Redesigning a minibinder for nucleoside 2-deoxyribosyltransferase

The target is nucleoside 2-deoxyribosyltransferase from Candidatus Pacearchaeota: MKQPWIFKMDEKIFIGQAVTGCDFEKIKKESLEIINLLKEKGYHPYCTLCEADSFQSKTKKEKFKHAFNLIDKNDVFLAIVRNENKSEGMLIEIGYSLAKNKRIILMINKNVKNTYLPEMFDETIQFKDSEDLIDKIKELRLKW

The starting design is a 66-residue minibinder: QSYRLSDEQRFAAALIIRKEVYLSAKNKGDFEAYDAFAEAFPLNDDQYETMKKVLEDDNFFDRIFQ

Modelled complex:
């Protein structure tokens, strides 16, 4: 028998984002909106872009170790890809999440091409712009 | 019939990403990011042998995700 999903509204979500080639302040504002929407749905989202300034003084190695610890503590890795630029940091976070058997979900701008990322994720959701990204977050369901 | 990747595909994807990070590190002459990833994703002997095949095989991705 296929088990009916035990509906868990408390899943912990690590949000990973490639910020290269983006307006950082716009992405931070958008990320806060996404966090609020996911909280309203009963999830526990986390985004490093919204962390206190003390984290920003860490070395590159310390920042990766911090990210890995957060991924370990979360159930879902939610990647947001807005443009063709890939960041090494995001790739490392994706690779770590795959190696740790985390459920990984890709939200990717429909205009991003020449990438193998969609084939590596459990689910891929395309969006056309910032407003559509927000709409897709409002409709997101992590248990099926 | 799960929408999730198989364990084999997930491991292969992680190795493909590791290869990309290694090549980036080699090109830049800076292994700080690669070393952090490799330390966090240690390989046993069987996984290490698989990684060597991934590094030597330009078509590995297509064979696994085909």
């Amino acid at each position: 028998m296929k088990q009916p999903w035990i509906f868990k509204m408390d899943e912990k979500i690590f949000i990973g984002q490639a910020v290269t080639g983006c307006d950082f302040e716009k992405i931070k504002k958008e990320s806060l909106e996404i966090i609020n929407l996911l909280k309203e749905k009963g999830y526990h989202p986390y985004c490093t872009l919204c962390e206190a300034d003390s984290f920003q003084s860490k070395t590159k190695k310390e920042k990766f170790k911090h990210a890995f610890n957060l991924i370990d503590k979360n159930d879902v890795f939610l990647a947001i890809v807005r443009n063709e630029n890939k960041s090494e940091g995001m790739l490392i976070e994706i690779g770590y999440s795959l190696a740790k058997n985390k459920r990984i979900i890709l939200m990717i701008n429909k205009n991003v091409k020449n990438t193998y990322l969609p084939e590596m994720f459990d689910e891929t959701i395309q969006f056309k712009d910032s407003e559509d990204l927000i709409d897709k977050i409002k409709e997101l369901r992590l248990k099926w | 019939q799960s929408y999730r990747l198989s364990d084999e595909q997930r491991f292969a994807a992680a190795l493909i990403i590791r290869k990309e990070v290694y090549l980036s590190a080699k090109n830049k002459g800076d292994f700080e990011a690669y070393d952090a990833f490799a330390e966090a994703f240690p390989l046993n002997d069987d996984q290490y042998e698989t990684m060597k095949k991934v590094l030597e095989d330009d078509n590995f991705f297509d064979r696994i995700f085909q």

The site is mostly helical. Target Phe64, Phe68, Ile92, Gly95, Tyr96, Ala99 and Met120 form a largely nonpolar surface, bordered by charged Lys60, Lys61, Glu88 and Asp122. The binder's first two helices cover most of it.

All structures and outcomes here are a model's predictions, plausible but untested by experiment. Each trial makes substitutions in the baseline, the best binder so far, and is compared with it.

Q: Binder Arg10 touches target Leu98, Asn101, Lys102 and Asp122, while Ala33 meets target Phe64 and Glu88, and Ala40 meets target Phe68 and Tyr96. Does R10Y/A33M/A40L weaken predicted binding?

A: Yes, greatly. The model cannot place the binder reliably. Enlarging two interface alanines may cause crowding, but the loss of arginine's charge could also matter.

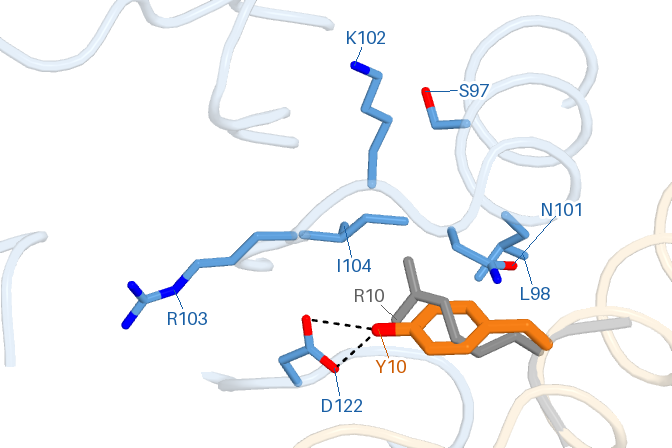
R10Y near target Leu98, Asn101 and Asp122, with the old side chain gray, the new one orange and target residues blue. Only one of the repeated predictions is pictured each time, with dashes for its possible hydrogen bonds; a bond that most other predictions lack is treated as absent in the text.

Q: Binder Arg4, in the opening loop, rests against target Asp122. Is R4E predicted to be favourable or unfavourable for binding?

A: Unfavourable. Glu4 only grazes target Asp122, probably because the two negative charges repel.

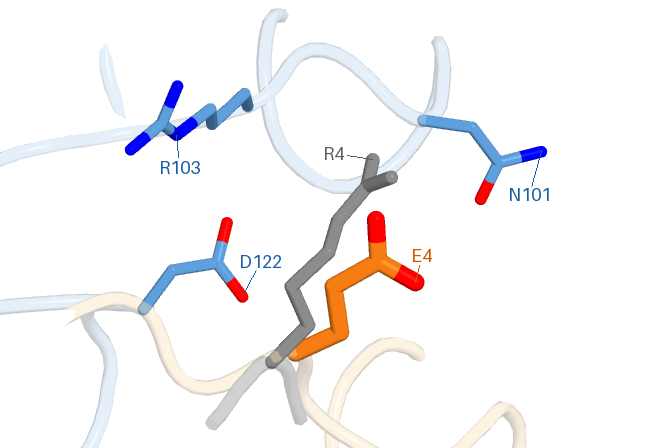
R4E with target Asn101, Arg103 and Asp122.

Q: Binder Ala14, in helix 1, touches target Ala99. Which direction does predicted affinity move with A14P?

A: Upward, and A14P joins the baseline. Pro14 reaches target Leu98 as well as Ala99, while binder Arg10 keeps only its salt bridge to target Asp122. Proline often disrupts helices, but here its compact ring may suit the tight space.

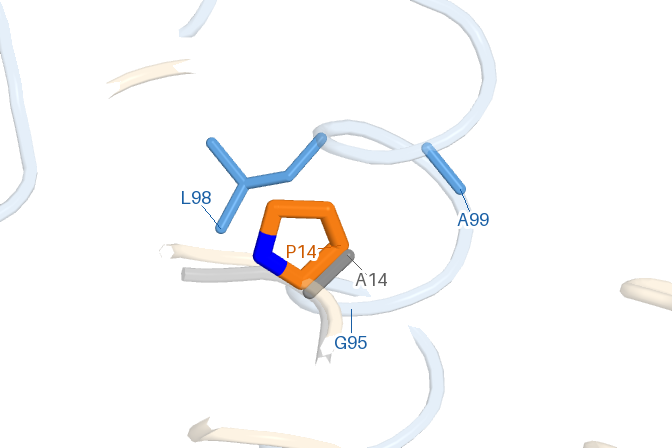
A14P with target Gly95, Leu98 and Ala99.

Q: Binder Glu20 lies against target Tyr116, and binder Glu32 touches target Lys60 and hydrogen-bonds to the Lys61 backbone. Is E20I/E32W expected to make a weaker binder?

A: Yes, much weaker, with no dependable bound arrangement. Two acids become hydrophobic residues, which probably suits these polar edges poorly, though neither is tested alone.

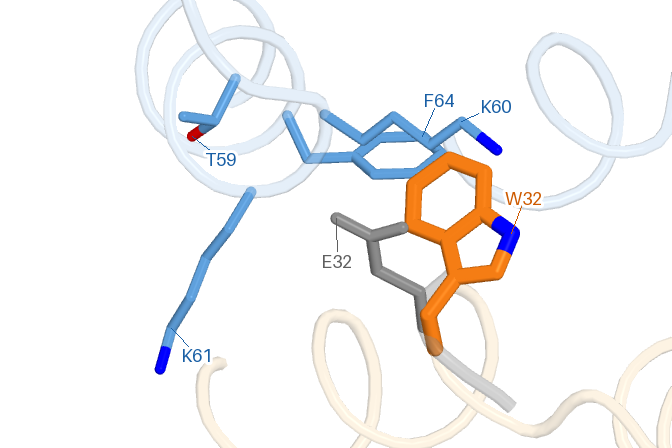
E32W with target Lys60, Lys61 and Phe64.

Q: In helix 1, binder Arg10 pairs with target Asp122, and binder Glu20 touches target Tyr116. Does the model find R10K/E20D favourable or unfavourable?

A: Favourable, and both substitutions are carried forward. Lys10 preserves the salt bridge. Asp20 adds a hydrogen bond to target Tyr116 and a salt bridge to target Lys86. The shorter acid may position its charge better, but the gain belongs to the pair.

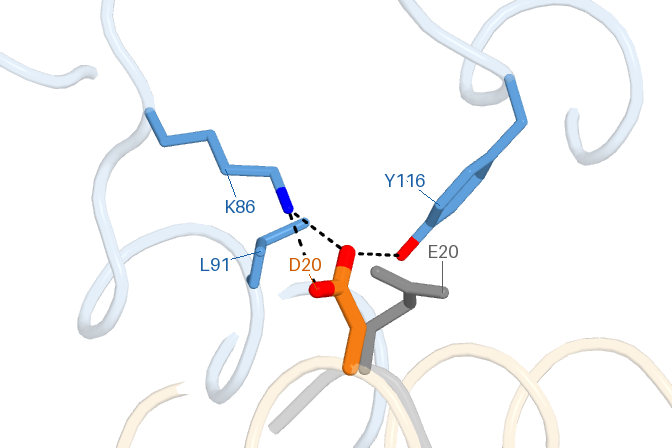
E20D with target Lys86, Leu91 and Tyr116.

Q: Binder Leu5 contacts target Met120, Phe121 and Asp122. In helix 2, Ala36 touches target Lys61 and Phe64, and Glu39 pairs with that lysine. Where does computed affinity go with L5Y/A36V/E39H?

A: Sharply downward. No trustworthy complex emerges, so extra bulk in close quarters and a lost salt bridge are only possible explanations.

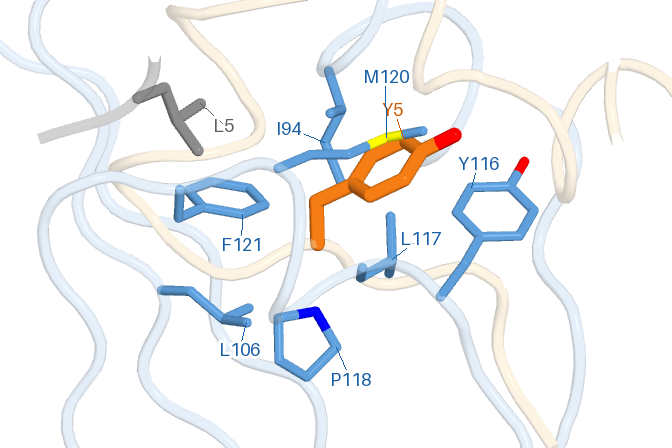
L5Y, with the variant laid onto the earlier design's pose, near target Tyr116, Met120 and Phe121.

Q: Binder Pro14 sits against target Leu98 and Ala99. Does P14W weaken modelled binding?

A: Yes, by a wide margin. Trp14 touches target Gly95 instead, and binder Ile17 and Phe37 lose target Tyr116 and Tyr96, respectively. The large ring likely disturbs how both helices settle.

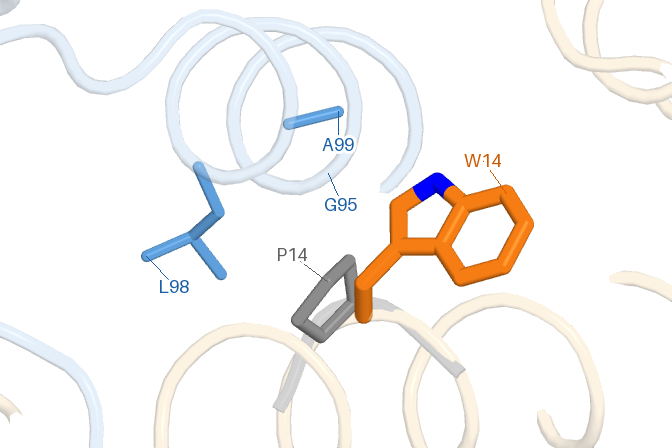
P14W with target Gly95, Leu98 and Ala99.

Q: Binder Gln1 has no lasting contact, Ala13 touches target Met120, and Ala36 meets target Lys61 and Phe64. Is Q1S/A13G/A36I favourable or unfavourable for predicted binding?

A: Unfavourable. Gly13 only brushes target Leu98 and Met120, Ile36 adds target Lys60, and binder Ser24 loses its hydrogen bond to target Glu88. Glycine removes a packing methyl group and tends to loosen helices, which may contribute.

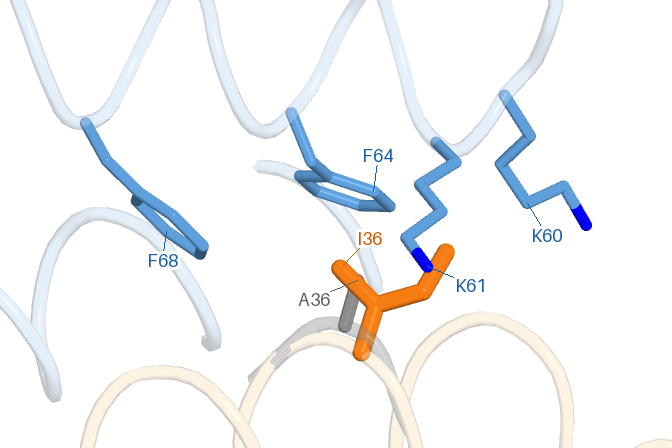
A36I with target Lys60, Lys61, Phe64 and Phe68.

Q: Binder Lys28 pairs with target Glu88, despite lying near positive target Lys60. Binder Asp30 pairs with that lysine, and binder Glu32 rests against it. Which way does K28F/D30S/E32Q move expected affinity?

A: Far downward. Gln32 still touches target Lys60, but Phe28 and Ser30 find no regular partner. Losing the salt bridges is the likely cost.

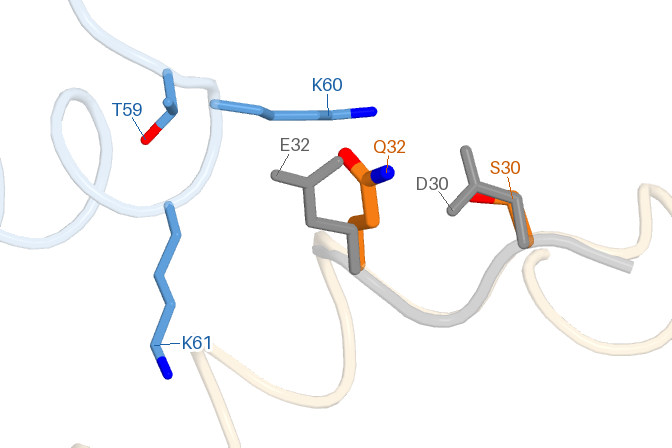
E32Q and D30S with target Thr59, Lys60 and Lys61.

Q: Binder Gln1 remains unengaged, and Val21 in helix 1 touches target Ile92. Is Q1S/V21L predicted to make a weaker binder?

A: Yes, weaker. Ser1 stays free and Leu21 keeps the same partner, while binder Ala36 loses target Lys61. The longer leucine may shift the helices, but the contacts offer little explanation.

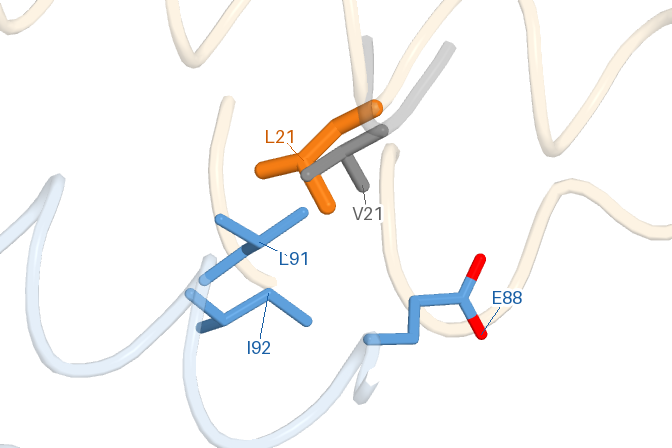
V21L with target Glu88, Leu91 and Ile92.

Q: Binder Lys10 pairs with target Asp122, Pro14 meets target Leu98 and Ala99, and Phe37 covers target Ile92, Gly95 and Tyr96. Is K10R/P14L/F37Y computed to help or hurt binding?

A: It hurts considerably. Arg10 regains target Leu98 and the Lys102 backbone, but Leu14 loses target Leu98 and Tyr37 loses target Tyr96. Larger side chains may fit poorly against this closely approached helix.

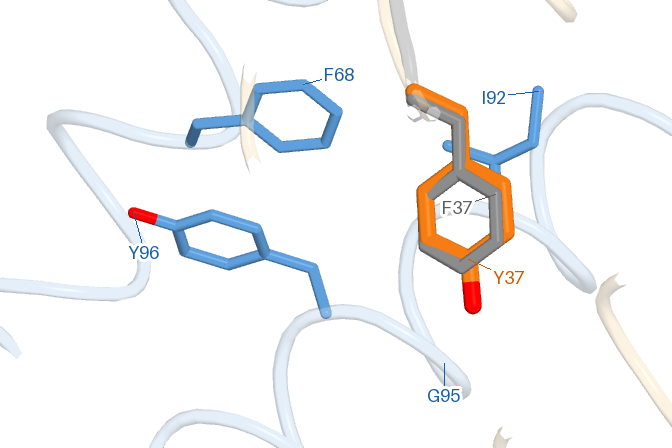
F37Y with target Phe68, Ile92, Gly95 and Tyr96.

Q: In the binder's loops, Ser2 touches target Glu123, Tyr3 skims target Phe121 and Asp122, and Phe41 meets target Ala99. Which direction does predicted affinity take with S2I/Y3K/F41W?

A: Upward, and all three enter the baseline. Lys3 forms a salt bridge with target Glu119, a hydrogen bond to the target Pro118 backbone, and a backbone-to-backbone bond with target Asp122. Ile2 makes only glancing contact, and Trp41 keeps target Ala99. A lysine on this acidic edge looks the likeliest contributor, though it is not isolated.

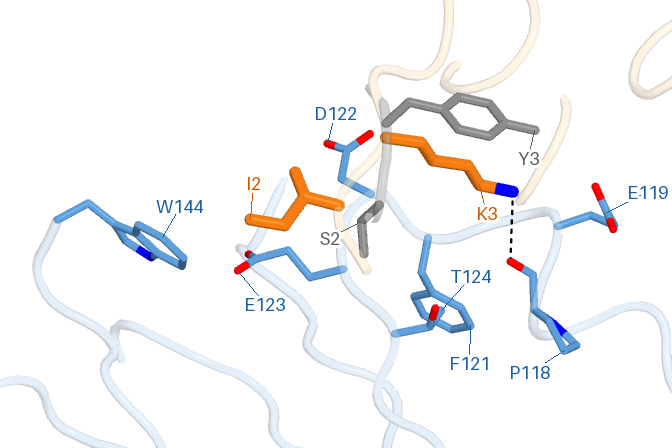
Y3K and S2I with target Pro118, Glu119, Asp122 and Glu123.

Q: Binder Pro14 touches target Leu98 and Ala99, and binder Val21 touches target Ile92. Does P14A/V21L weaken computed binding?

A: Yes, severely. Both positions keep their partners, and Leu21 adds target Leu91. The opening stretch gains contacts, but binder Ile17, Ser24 and Phe65 lose target Tyr116, Glu88 and Met120, respectively, suggesting that the binder sits differently.

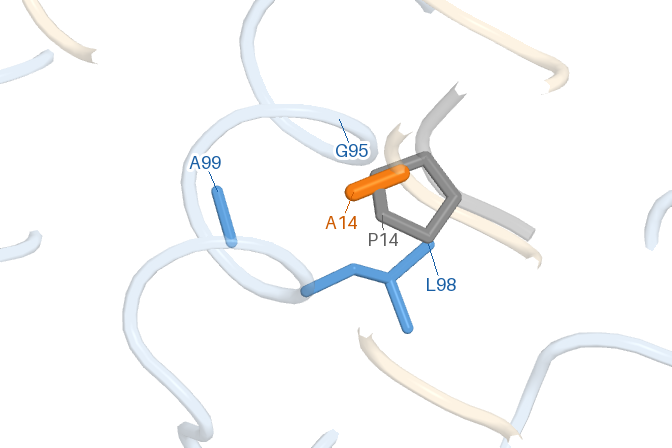
P14A with target Gly95, Leu98 and Ala99.

Q: Binder Ala36 now touches only target Phe64. Is A36I alone favourable or unfavourable for predicted binding?

A: Neither; it looks neutral, and the baseline keeps alanine. Ile36 adds target Lys60 and Lys61, perhaps offset by binder Ser24 and Asp30 losing their bonds to target Glu88 and Lys60. This points toward the other substitutions in Q1S/A13G/A36I, although the baseline has since changed.

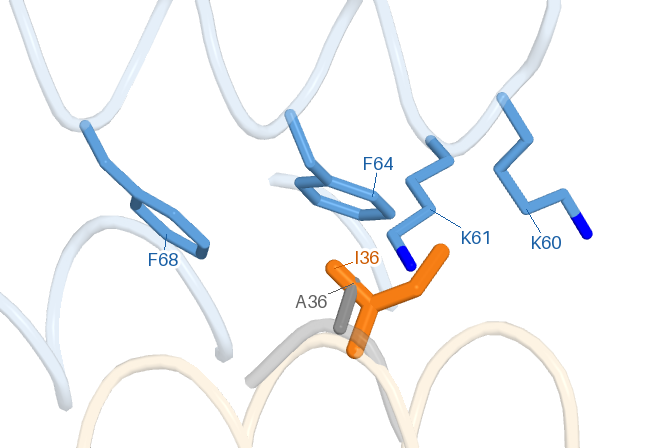
A36I with target Lys60, Lys61, Phe64 and Phe68.

Q: Binder Ala33, in helix 2, nestles against target Phe64 and Glu88. Where does A33N take modelled affinity?

A: Steeply downward. Asn33 holds no consistent contact, and binder Glu32 and Ala36 lose their packing against target Lys60 and Phe64. A larger, polar side chain probably cannot fit here and displaces this part of the helix.

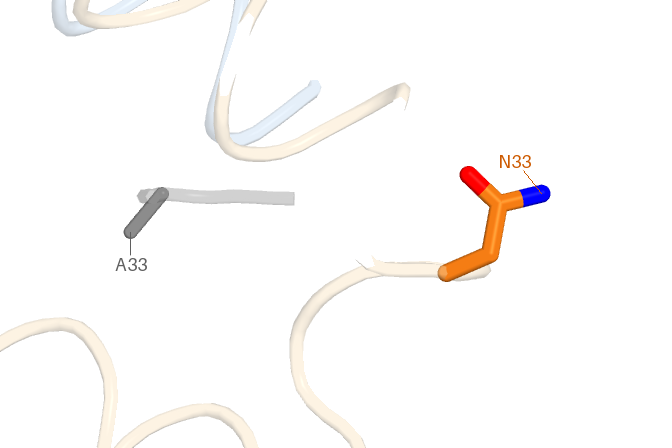
A33N, with the old binder laid onto the new pose and no target residues drawn.

Q: Binder Leu5 contacts target Met120, Phe121 and Asp122, Glu32 meets target Lys60 and Lys61, and Ala40 faces target Phe68 and Tyr96. Is L5E/E32D/A40E expected to weaken binding?

A: Yes, greatly. Glu5 disengages, and binder Gln1 and Lys3 lose hydrogen bonds to the target. Asp32 retains only target Lys60. Glu40 keeps its aromatic neighbours and bonds through its backbone to target Lys100. Placing charges against nonpolar surfaces is a plausible cause.

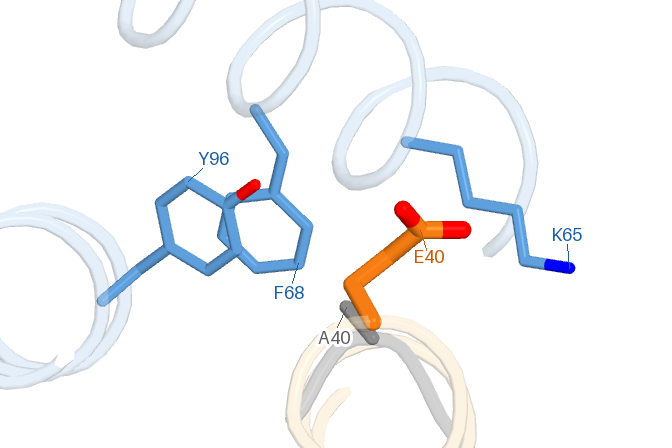
A40E with target Lys65, Phe68 and Tyr96.

Q: Binder Pro14 lies against target Leu98 and Ala99. Is P14A by itself predicted to be favourable or unfavourable?

A: Unfavourable. Ala14 touches the same residues, yet binder Ile17 and Ser24 again lose target Tyr116 and Glu88. Proline may therefore help by setting the position of helix 1. The drop is smaller than with P14A/V21L, suggesting that leucine adds a cost there.

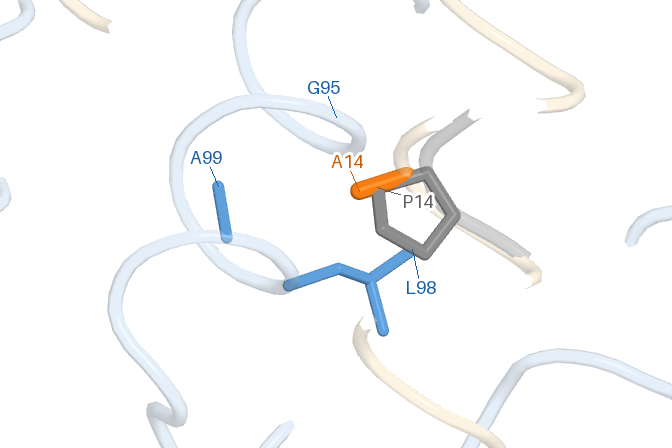
P14A with target Gly95, Leu98 and Ala99.

Q: Binder Gln1 now shares a backbone hydrogen bond with target Thr124, Pro14 meets target Leu98 and Ala99, and Val21 meets target Ile92. Which way does predicted affinity move with Q1S/P14A/V21L?

A: Downward. All three positions keep their contacts, but binder Ile16 and Ile17 both lose target Tyr116, consistent with a shifted helix 1. The contacts do not clearly explain why the drop is milder than with P14A/V21L.

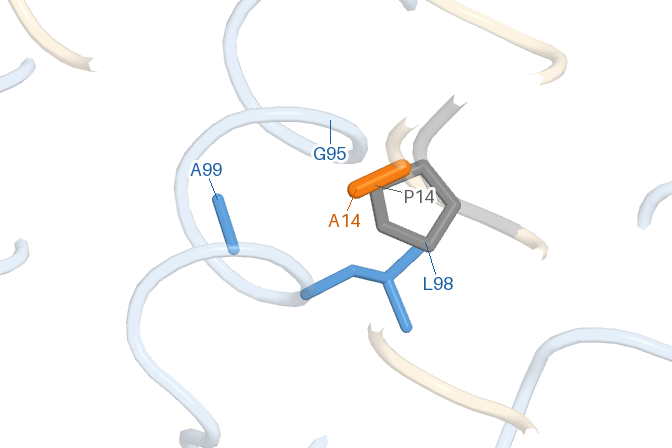
P14A with target Gly95, Leu98 and Ala99.

The best design overall carries S2I/Y3K/R10K/A14P/E20D/F41W. It has a confidently modelled interface and is predicted to bind far better than the starting design.

Its sequence is: QIKRLSDEQKFAAPLIIRKDVYLSAKNKGDFEAYDAFAEAWPLNDDQYETMKKVLEDDNFFDRIFQ

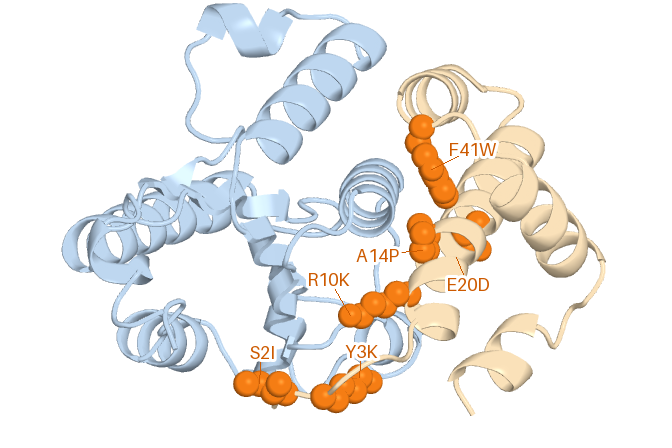
The final complex, with the target pale blue, the binder pale orange and side chains that differ from the start as orange spheres.

The predictions favour a binder with a close-fitting nonpolar centre. Binder Leu5, Ala13, Ile16, Ile17, Phe61 and Phe65 gather around target Met120, while binder Val21 and Phe37 cover target Ile92. Compact residues suit the closest approaches. The clearest evidence comes from single substitutions: proline beats alanine and tryptophan at binder position 14, and alanine beats asparagine at 33. Position 36 tolerates isoleucine without benefit. Valine appears preferable to leucine at 21, and the case for alanine at 13 and 40 rests on combined substitutions.

Around that centre, the predictions favour complementary charges. Binder Lys3, Lys10 and Lys28 pair with target Glu119, Asp122 and Glu88, and binder Asp20, Asp30 and Glu39 pair with target Lys86, Lys60 and Lys61. Backbone hydrogen bonds hold the binder's opening loop along target Asp122 and Thr124.

They argue against an acid at binder position 4, bulk at 14 and a larger polar residue at 33. With less certainty about the individual residues, they also discourage charges at 5 and 40, and removing the salt bridges at 28 and 30.